Antibody swaps against a Fis family transcriptional regulator

The target is a bacterial Fis family transcriptional regulator: MNTQTISLELPGDILLALNESEPDFKQRLKATLAMQLYKLQKLTIGKASQLAGMPRLEFETLLSENNISISNITEEDIDSDIQKLL

The starting antibody Fv, numbered sequentially along each chain, is: VH: QVQLVQSGAEVKKPGSSVKVSCKASGGNFRKQLFHWVRQAPGQGLEWMGEILPVTGNTDYNQRFKGRVTITADESTSTAYMELSSLRSEDTAVYYCARLRFYRGFGSTNIWGQGTLVTVSS VL: DIVMTQTPLSLSVTPGQPASISCRSSQSLEDQMGTNWLHWYLQKPGQSPQLLIYEVSYLASGVPDRFSGSGSGTDFTLKISRVEAEDVGVYYCMQSLEDPPTFGQGTKLEIK

Backbone model:
């Protein structure tokens, strides 16, 4: 619905060195950006998973595999003693 | 490297509960998403829910309306699925699975051997 | 829930001949980025399901290249270029775009 296209020019040698299809590269690019923006607290978990093109728990799995801390903050978490969790 | 070993078959009465275990060996238990899928005799596959052990976050098929509880124990590398208020139509083979399919990241497809749960009076 | 409909429900194939299985979803499986979240599984007799193809056309590890997948939106196809005896079993399509993930009713492939 409300999407925008952003074009990036990359050295052709980099794409060749990665040896992956263009769709695979685009998915990796979006997922990597989403993880970084979540880590930097620029996006909420919901917005970051949307950018990554993944359901929330799939994106959380990707975050945990990359050793990025996941906050379980919700309205209930804000009002409760959530800090006792590991 | 990675194996999922489930608890043995169970025979249950209507109205009771069952808790199926799924012990993982190899890999990083806490950082991987675990799914539960069941298959009634002669029928297709039905997704029940999933858990990410490191956060404890779950997602359930609403069809079960709170009868299913999925948990994980990092200390034993074991995931659990508990189904309460059992009915005869809950007779099925219950599978745990570790699944990953992302374009550009490859795939993981590891299933437990299945646990037959028979609900009969 | 997204309903997944497979045709045919049963398929009998002479060894060495091609096979084709169709999967139709009740709504588009394409996300905003153009990814179609459609996967194919095979359950051989007496075994757990195994992933064949993910995201429409990507072969899972160890799957022979005689398997292929295509489609987009609501219509998807699994093809086997030359059926072999080891291909017998029930084939399921599965969507993971929306919760709950849902499976087709299955297509039983037999050798005649």

All structures and binding outcomes here are computed predictions, not measurements.

What does heavy-chain G104A, in CDR-H3, do? The modelled interaction gets stronger. The starting antibody has no reliable placement, whereas A104 now rests against target Q27 and R28 and hydrogen-bonds to R28 through its backbone. The added methyl may both supply contact and steady the loop. This design becomes the parent sequence.

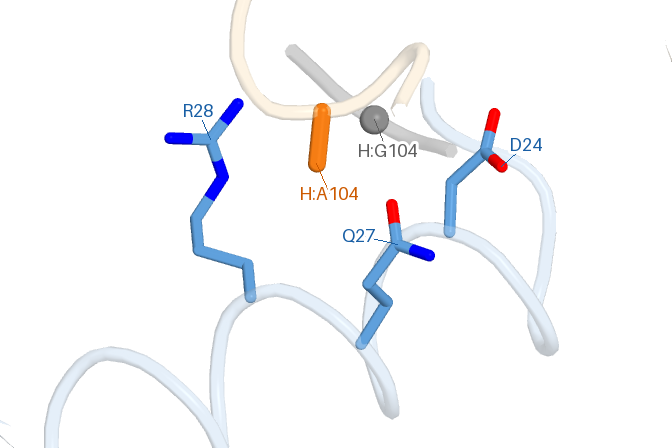
Heavy-chain G104A near target D24, Q27 and R28, with the old residue gray, the new orange and target residues blue. In every panel, a dashed line is a polar contact in that particular model; the description keeps to bonds found in a majority of the models.

How does heavy-chain L33F+H35I fare? Computed binding drops sharply. In the parent's CDR-H1, L33 lies against target L57 and E58, and H35 grazes E58. The new design cannot be placed confidently, and neither swap can be blamed alone.

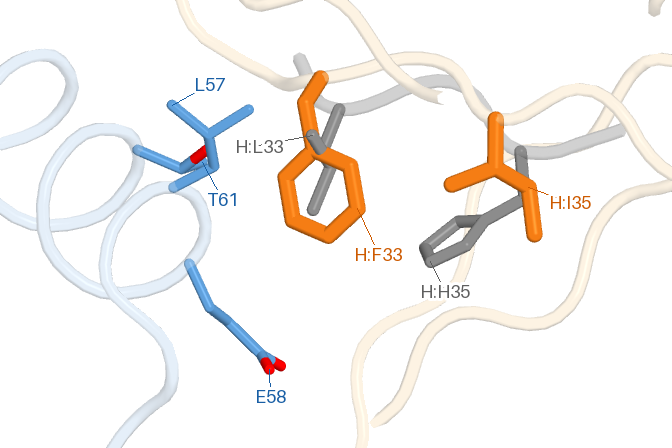
Heavy-chain L33F+H35I near target L57, E58 and T61.

What about heavy-chain L33M+A104D? It is predicted to be very damaging, leaving no dependable binding mode. Methionine is more flexible than leucine, and aspartate brings negative charge near target R28 but also acidic D24; either swap could be responsible.

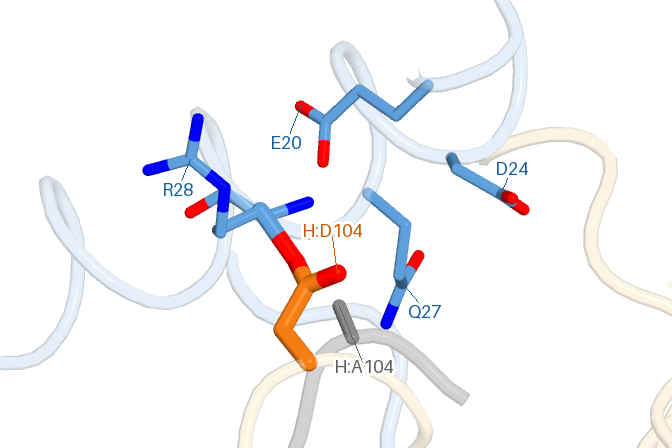
Heavy-chain A104D near target E20, D24, Q27 and R28.

What happens with heavy-chain L33H alone? The modelled interaction gets much weaker, and the docking becomes uncertain. A polar ring apparently cannot reproduce leucine's fit against target L57 and E58.

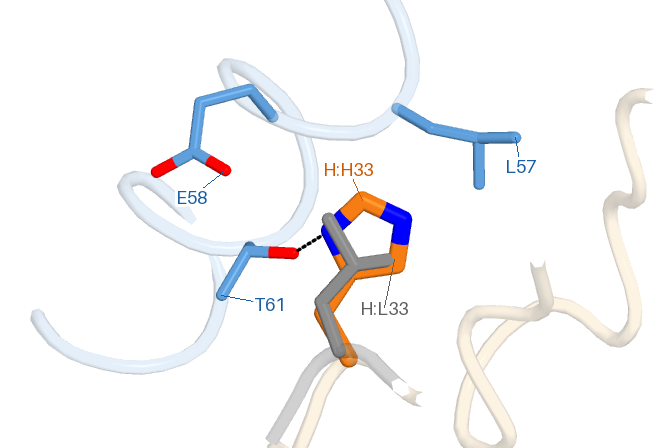
Heavy-chain L33H near target L57, E58 and T61.

What follows from reversing a charge with heavy-chain R103E? Computed binding falls steeply. The arginine forms a salt bridge with target D24, while the glutamate design finds no clear orientation. An attraction has probably become a repulsion.

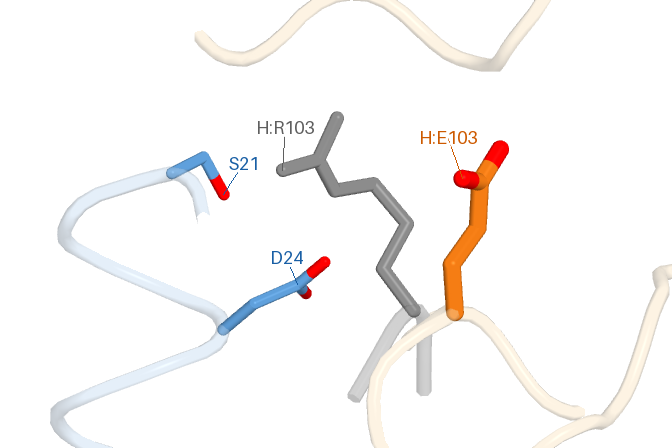
Heavy-chain R103E near target S21 and D24.

Does heavy-chain Y102H matter? It is predicted to be tolerated, and the parent stays. Tyrosine meets target Q27, M54 and E58, while histidine keeps only M54, suggesting that a smaller ring against that methionine suffices.

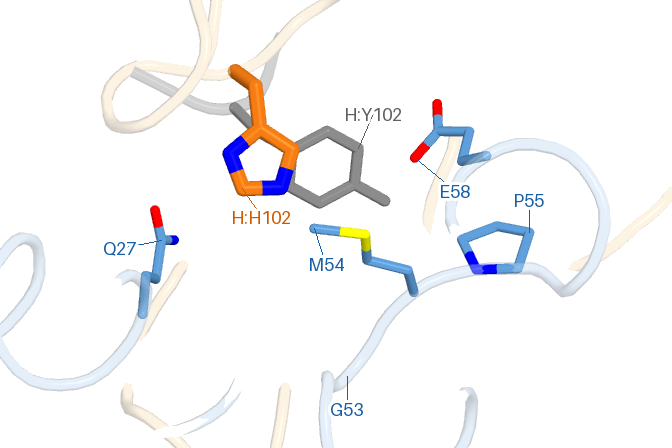
Heavy-chain Y102H near target Q27, M54 and E58.

How does heavy-chain L33Y compare? This design is predicted to bind far more weakly and lacks a settled placement. Tyrosine may be too bulky for the space leucine fills beside target L57 and E58.

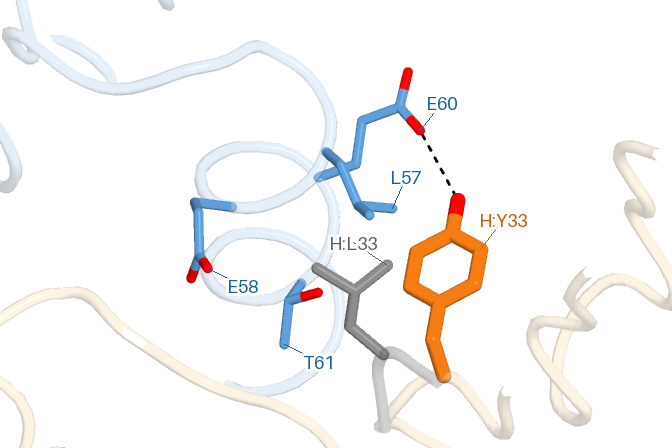
Heavy-chain L33Y near target L57, E58, E60 and T61.

What comes of heavy-chain T58P+R100I? It is predicted to diminish binding greatly, with no convincing complex. T58 only brushes target L57, but R100 forms a salt bridge with target E65 that isoleucine cannot make. That loss is a plausible cause, though proline could also distort CDR-H2.

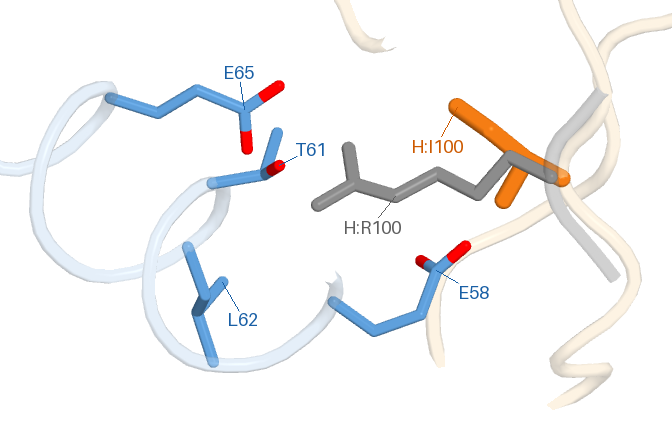
Heavy-chain R100I, laid onto the parent's pose, near target E58, T61, L62 and E65.

And heavy-chain N57R+Y102I? Computed binding goes far down, and the antibody's position becomes unclear. The swaps remove both the asparagine that hydrogen-bonds to target E60 and the ring against target M54, so their effects cannot be separated.

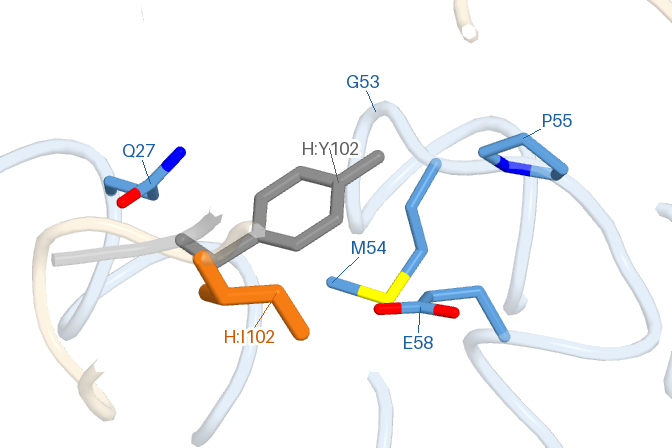
Heavy-chain Y102I near target Q27, M54 and E58.

What is the effect of heavy-chain L52Y? The modelled interaction weakens greatly. This CDR-H2 leucine nestles against target E60 and T61, and with tyrosine no trustworthy arrangement emerges. The larger ring may crowd the target helix.

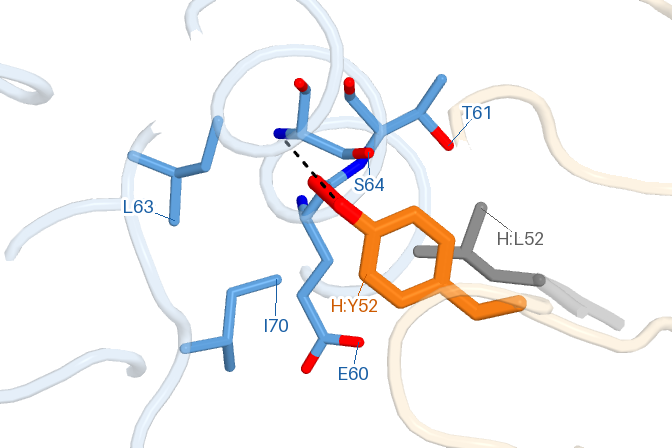
Heavy-chain L52Y near target E60, T61 and S64.

What does light-chain D99G do? Computed binding is about the same, so the parent is kept. The CDR-L3 aspartate only skims target P55, and glycine makes no lasting contact, so there seems little to lose.

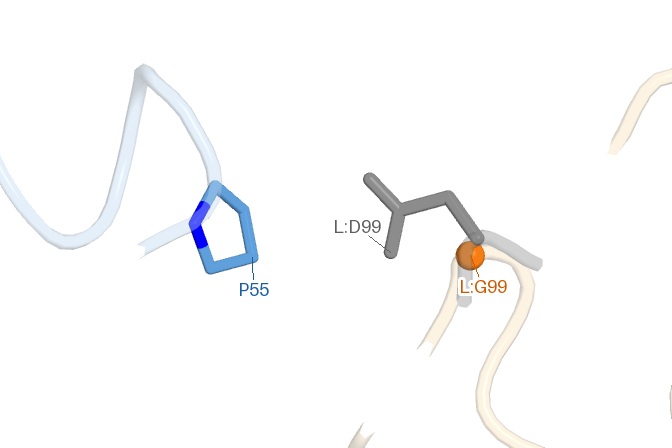
Light-chain D99G near target P55.

How does heavy-chain R100S+Y102G turn out? It is predicted to be severely damaging, with no reliable docking. Serine cannot form the salt bridge to target E65, and glycine has no side chain to cover target M54. Either loss, or a looser loop, could account for this.

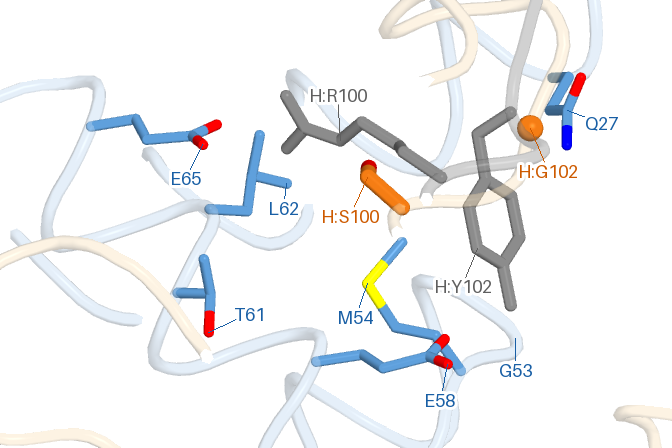
Heavy-chain R100S+Y102G near target Q27, M54, E58 and E65.

What about heavy-chain L33E? Computed binding goes down, though less than with histidine or tyrosine, and the placement is uncertain. Glutamate may repel target E58, but the likely common thread at this position is losing leucine's compact, nonpolar shape.

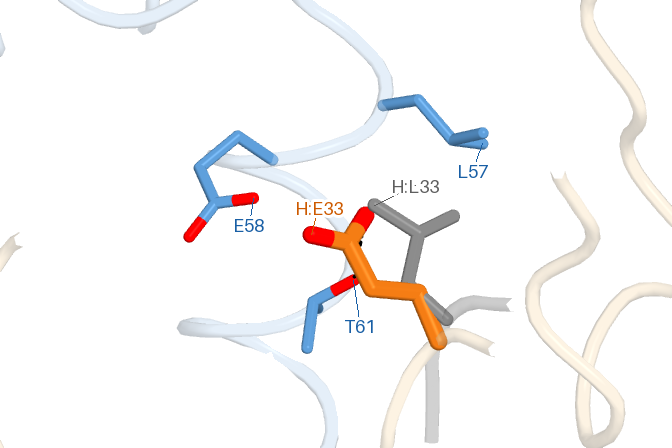
Heavy-chain L33E near target L57, E58 and T61.

Where does heavy-chain F105R lead? The design is predicted to bind more weakly, without a well-defined orientation. Phenylalanine sits among target R28, A31, M54 and L62. Arginine probably suits neither that largely hydrophobic patch nor the positive charge of R28.

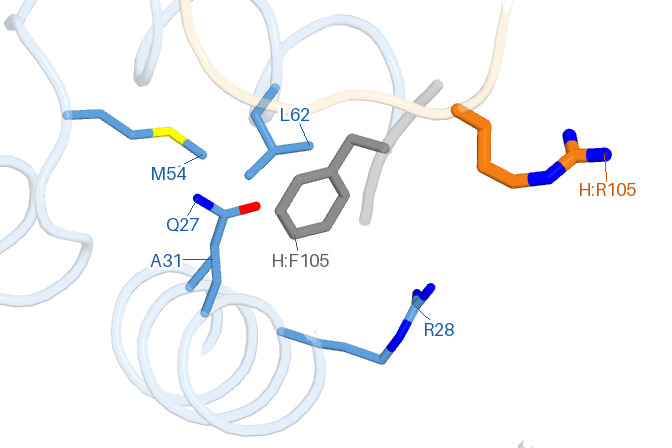
Heavy-chain F105R, laid onto the parent's pose, near target R28, A31, M54 and L62.

What happens with light-chain T35I? It is predicted to boost binding. In CDR-L1, threonine hardly reaches target P23, while isoleucine presses against both P23 and Q27. A larger nonpolar side chain plausibly matches the proline ring better. The swap joins heavy-chain G104A in the parent sequence.

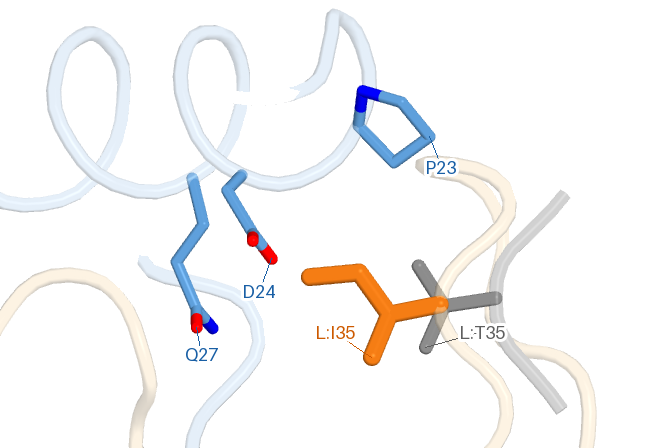
Light-chain T35I near target P23, D24 and Q27.

How does heavy-chain V54A + light-chain M33F fare? The modelled interaction is essentially unchanged, and the parent stands. Alanine, like valine, just grazes target S64. Phenylalanine keeps methionine's contacts with target K26, Q27 and K30 and adds P23, A52 and G53. Elsewhere, heavy-chain K31 reaches target E65 and light-chain Q32 hydrogen-bonds to target K30, but packing is lost between heavy-chain A104 and target R28, and between light-chain W37 and target Q27. Gains and losses may cancel.

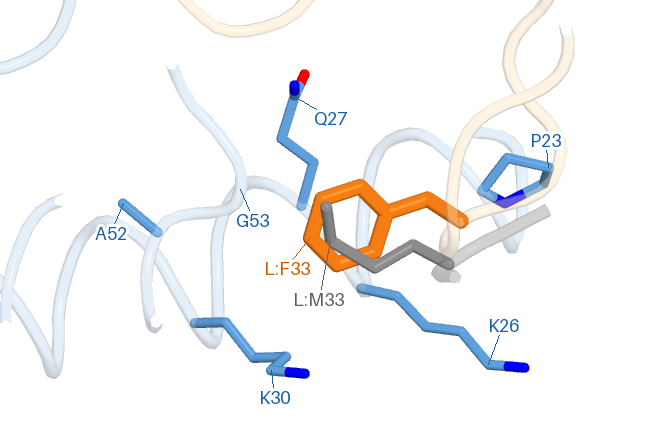
Light-chain M33F near target P23, K26, Q27, K30, A52 and G53.

What does heavy-chain K31F + light-chain E55N change? Computed binding stays about level, and neither swap is kept. Phenylalanine still meets target S64 but lacks lysine's hydrogen bond to target N67. Asparagine removes a negative charge beside target D24 without making a stable contact, so one swap may offset the other.

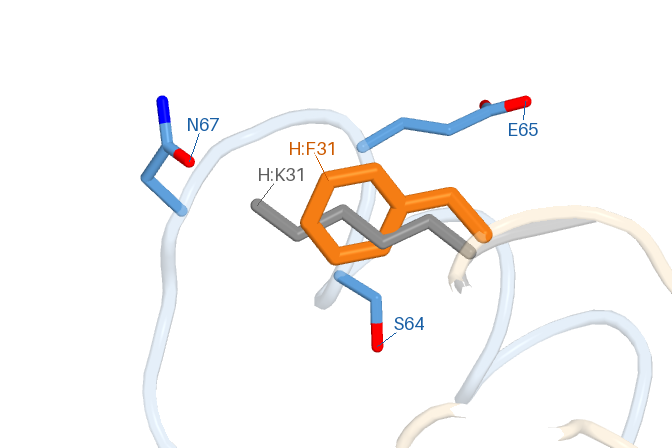
Heavy-chain K31F near target S64, E65 and N67.

What comes of light-chain W37Q+E55R? This design is predicted to bind more tightly and becomes the parent sequence. In CDR-L2, arginine replaces a like-charge pairing with a salt bridge to target D24. Framework W37 lies against target Q27, whereas glutamine makes no steady contact. Meanwhile, heavy-chain K31 gains a hydrogen bond to the backbone of target S64, and light-chain Q32 gains packing and a hydrogen bond with target K30. The salt bridge is an appealing explanation, but neither swap is tested alone.

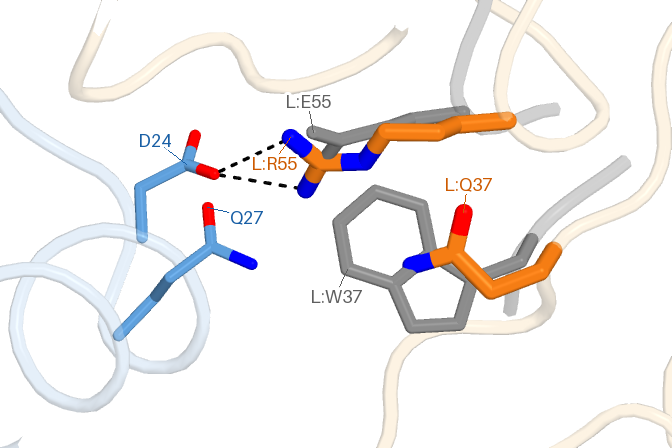
Light-chain W37Q+E55R near target D24 and Q27.

The best design overall carries heavy-chain G104A and light-chain T35I+W37Q+E55R: VH: QVQLVQSGAEVKKPGSSVKVSCKASGGNFRKQLFHWVRQAPGQGLEWMGEILPVTGNTDYNQRFKGRVTITADESTSTAYMELSSLRSEDTAVYYCARLRFYRAFGSTNIWGQGTLVTVSS VL: DIVMTQTPLSLSVTPGQPASISCRSSQSLEDQMGINQLHWYLQKPGQSPQLLIYRVSYLASGVPDRFSGSGSGTDFTLKISRVEAEDVGVYYCMQSLEDPPTFGQGTKLEIK

Its computed binding is far stronger than the starting antibody's, and its interface is predicted with moderate confidence.

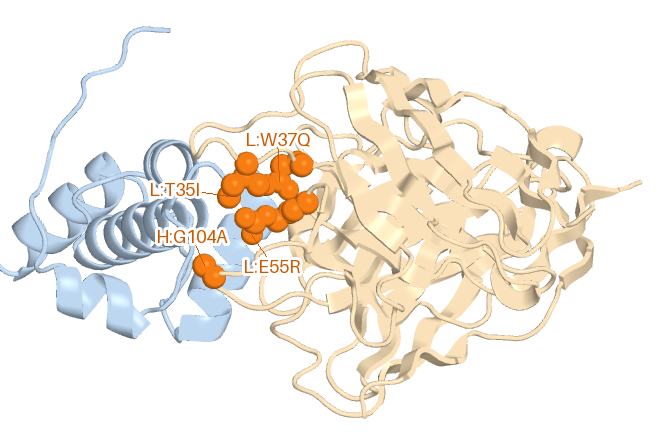
The final complex, with the target pale blue, the binder pale orange and side chains that differ from the start as orange spheres.

Against this target, the predictions favor a nonpolar center flanked by complementary charges. In the heavy chain, that means F105 on the hydrophobic patch around target M54, a ring such as tyrosine or histidine at 102, alanine over glycine at 104, and leucines at 33 and 52. In the light chain, isoleucine at 35 suits target P23. Arginines face the target's acids: heavy-chain R100 pairs with E65, while heavy-chain R103 and light-chain R55 share D24. Heavy-chain K31 and N57 and light-chain Q32 add hydrogen bonds.

The predictions argue against rings at heavy-chain 33 or 52, acids at heavy-chain 33 or 103, and arginine at heavy-chain 105. Peripheral positions such as light-chain 99 appear to allow more freedom.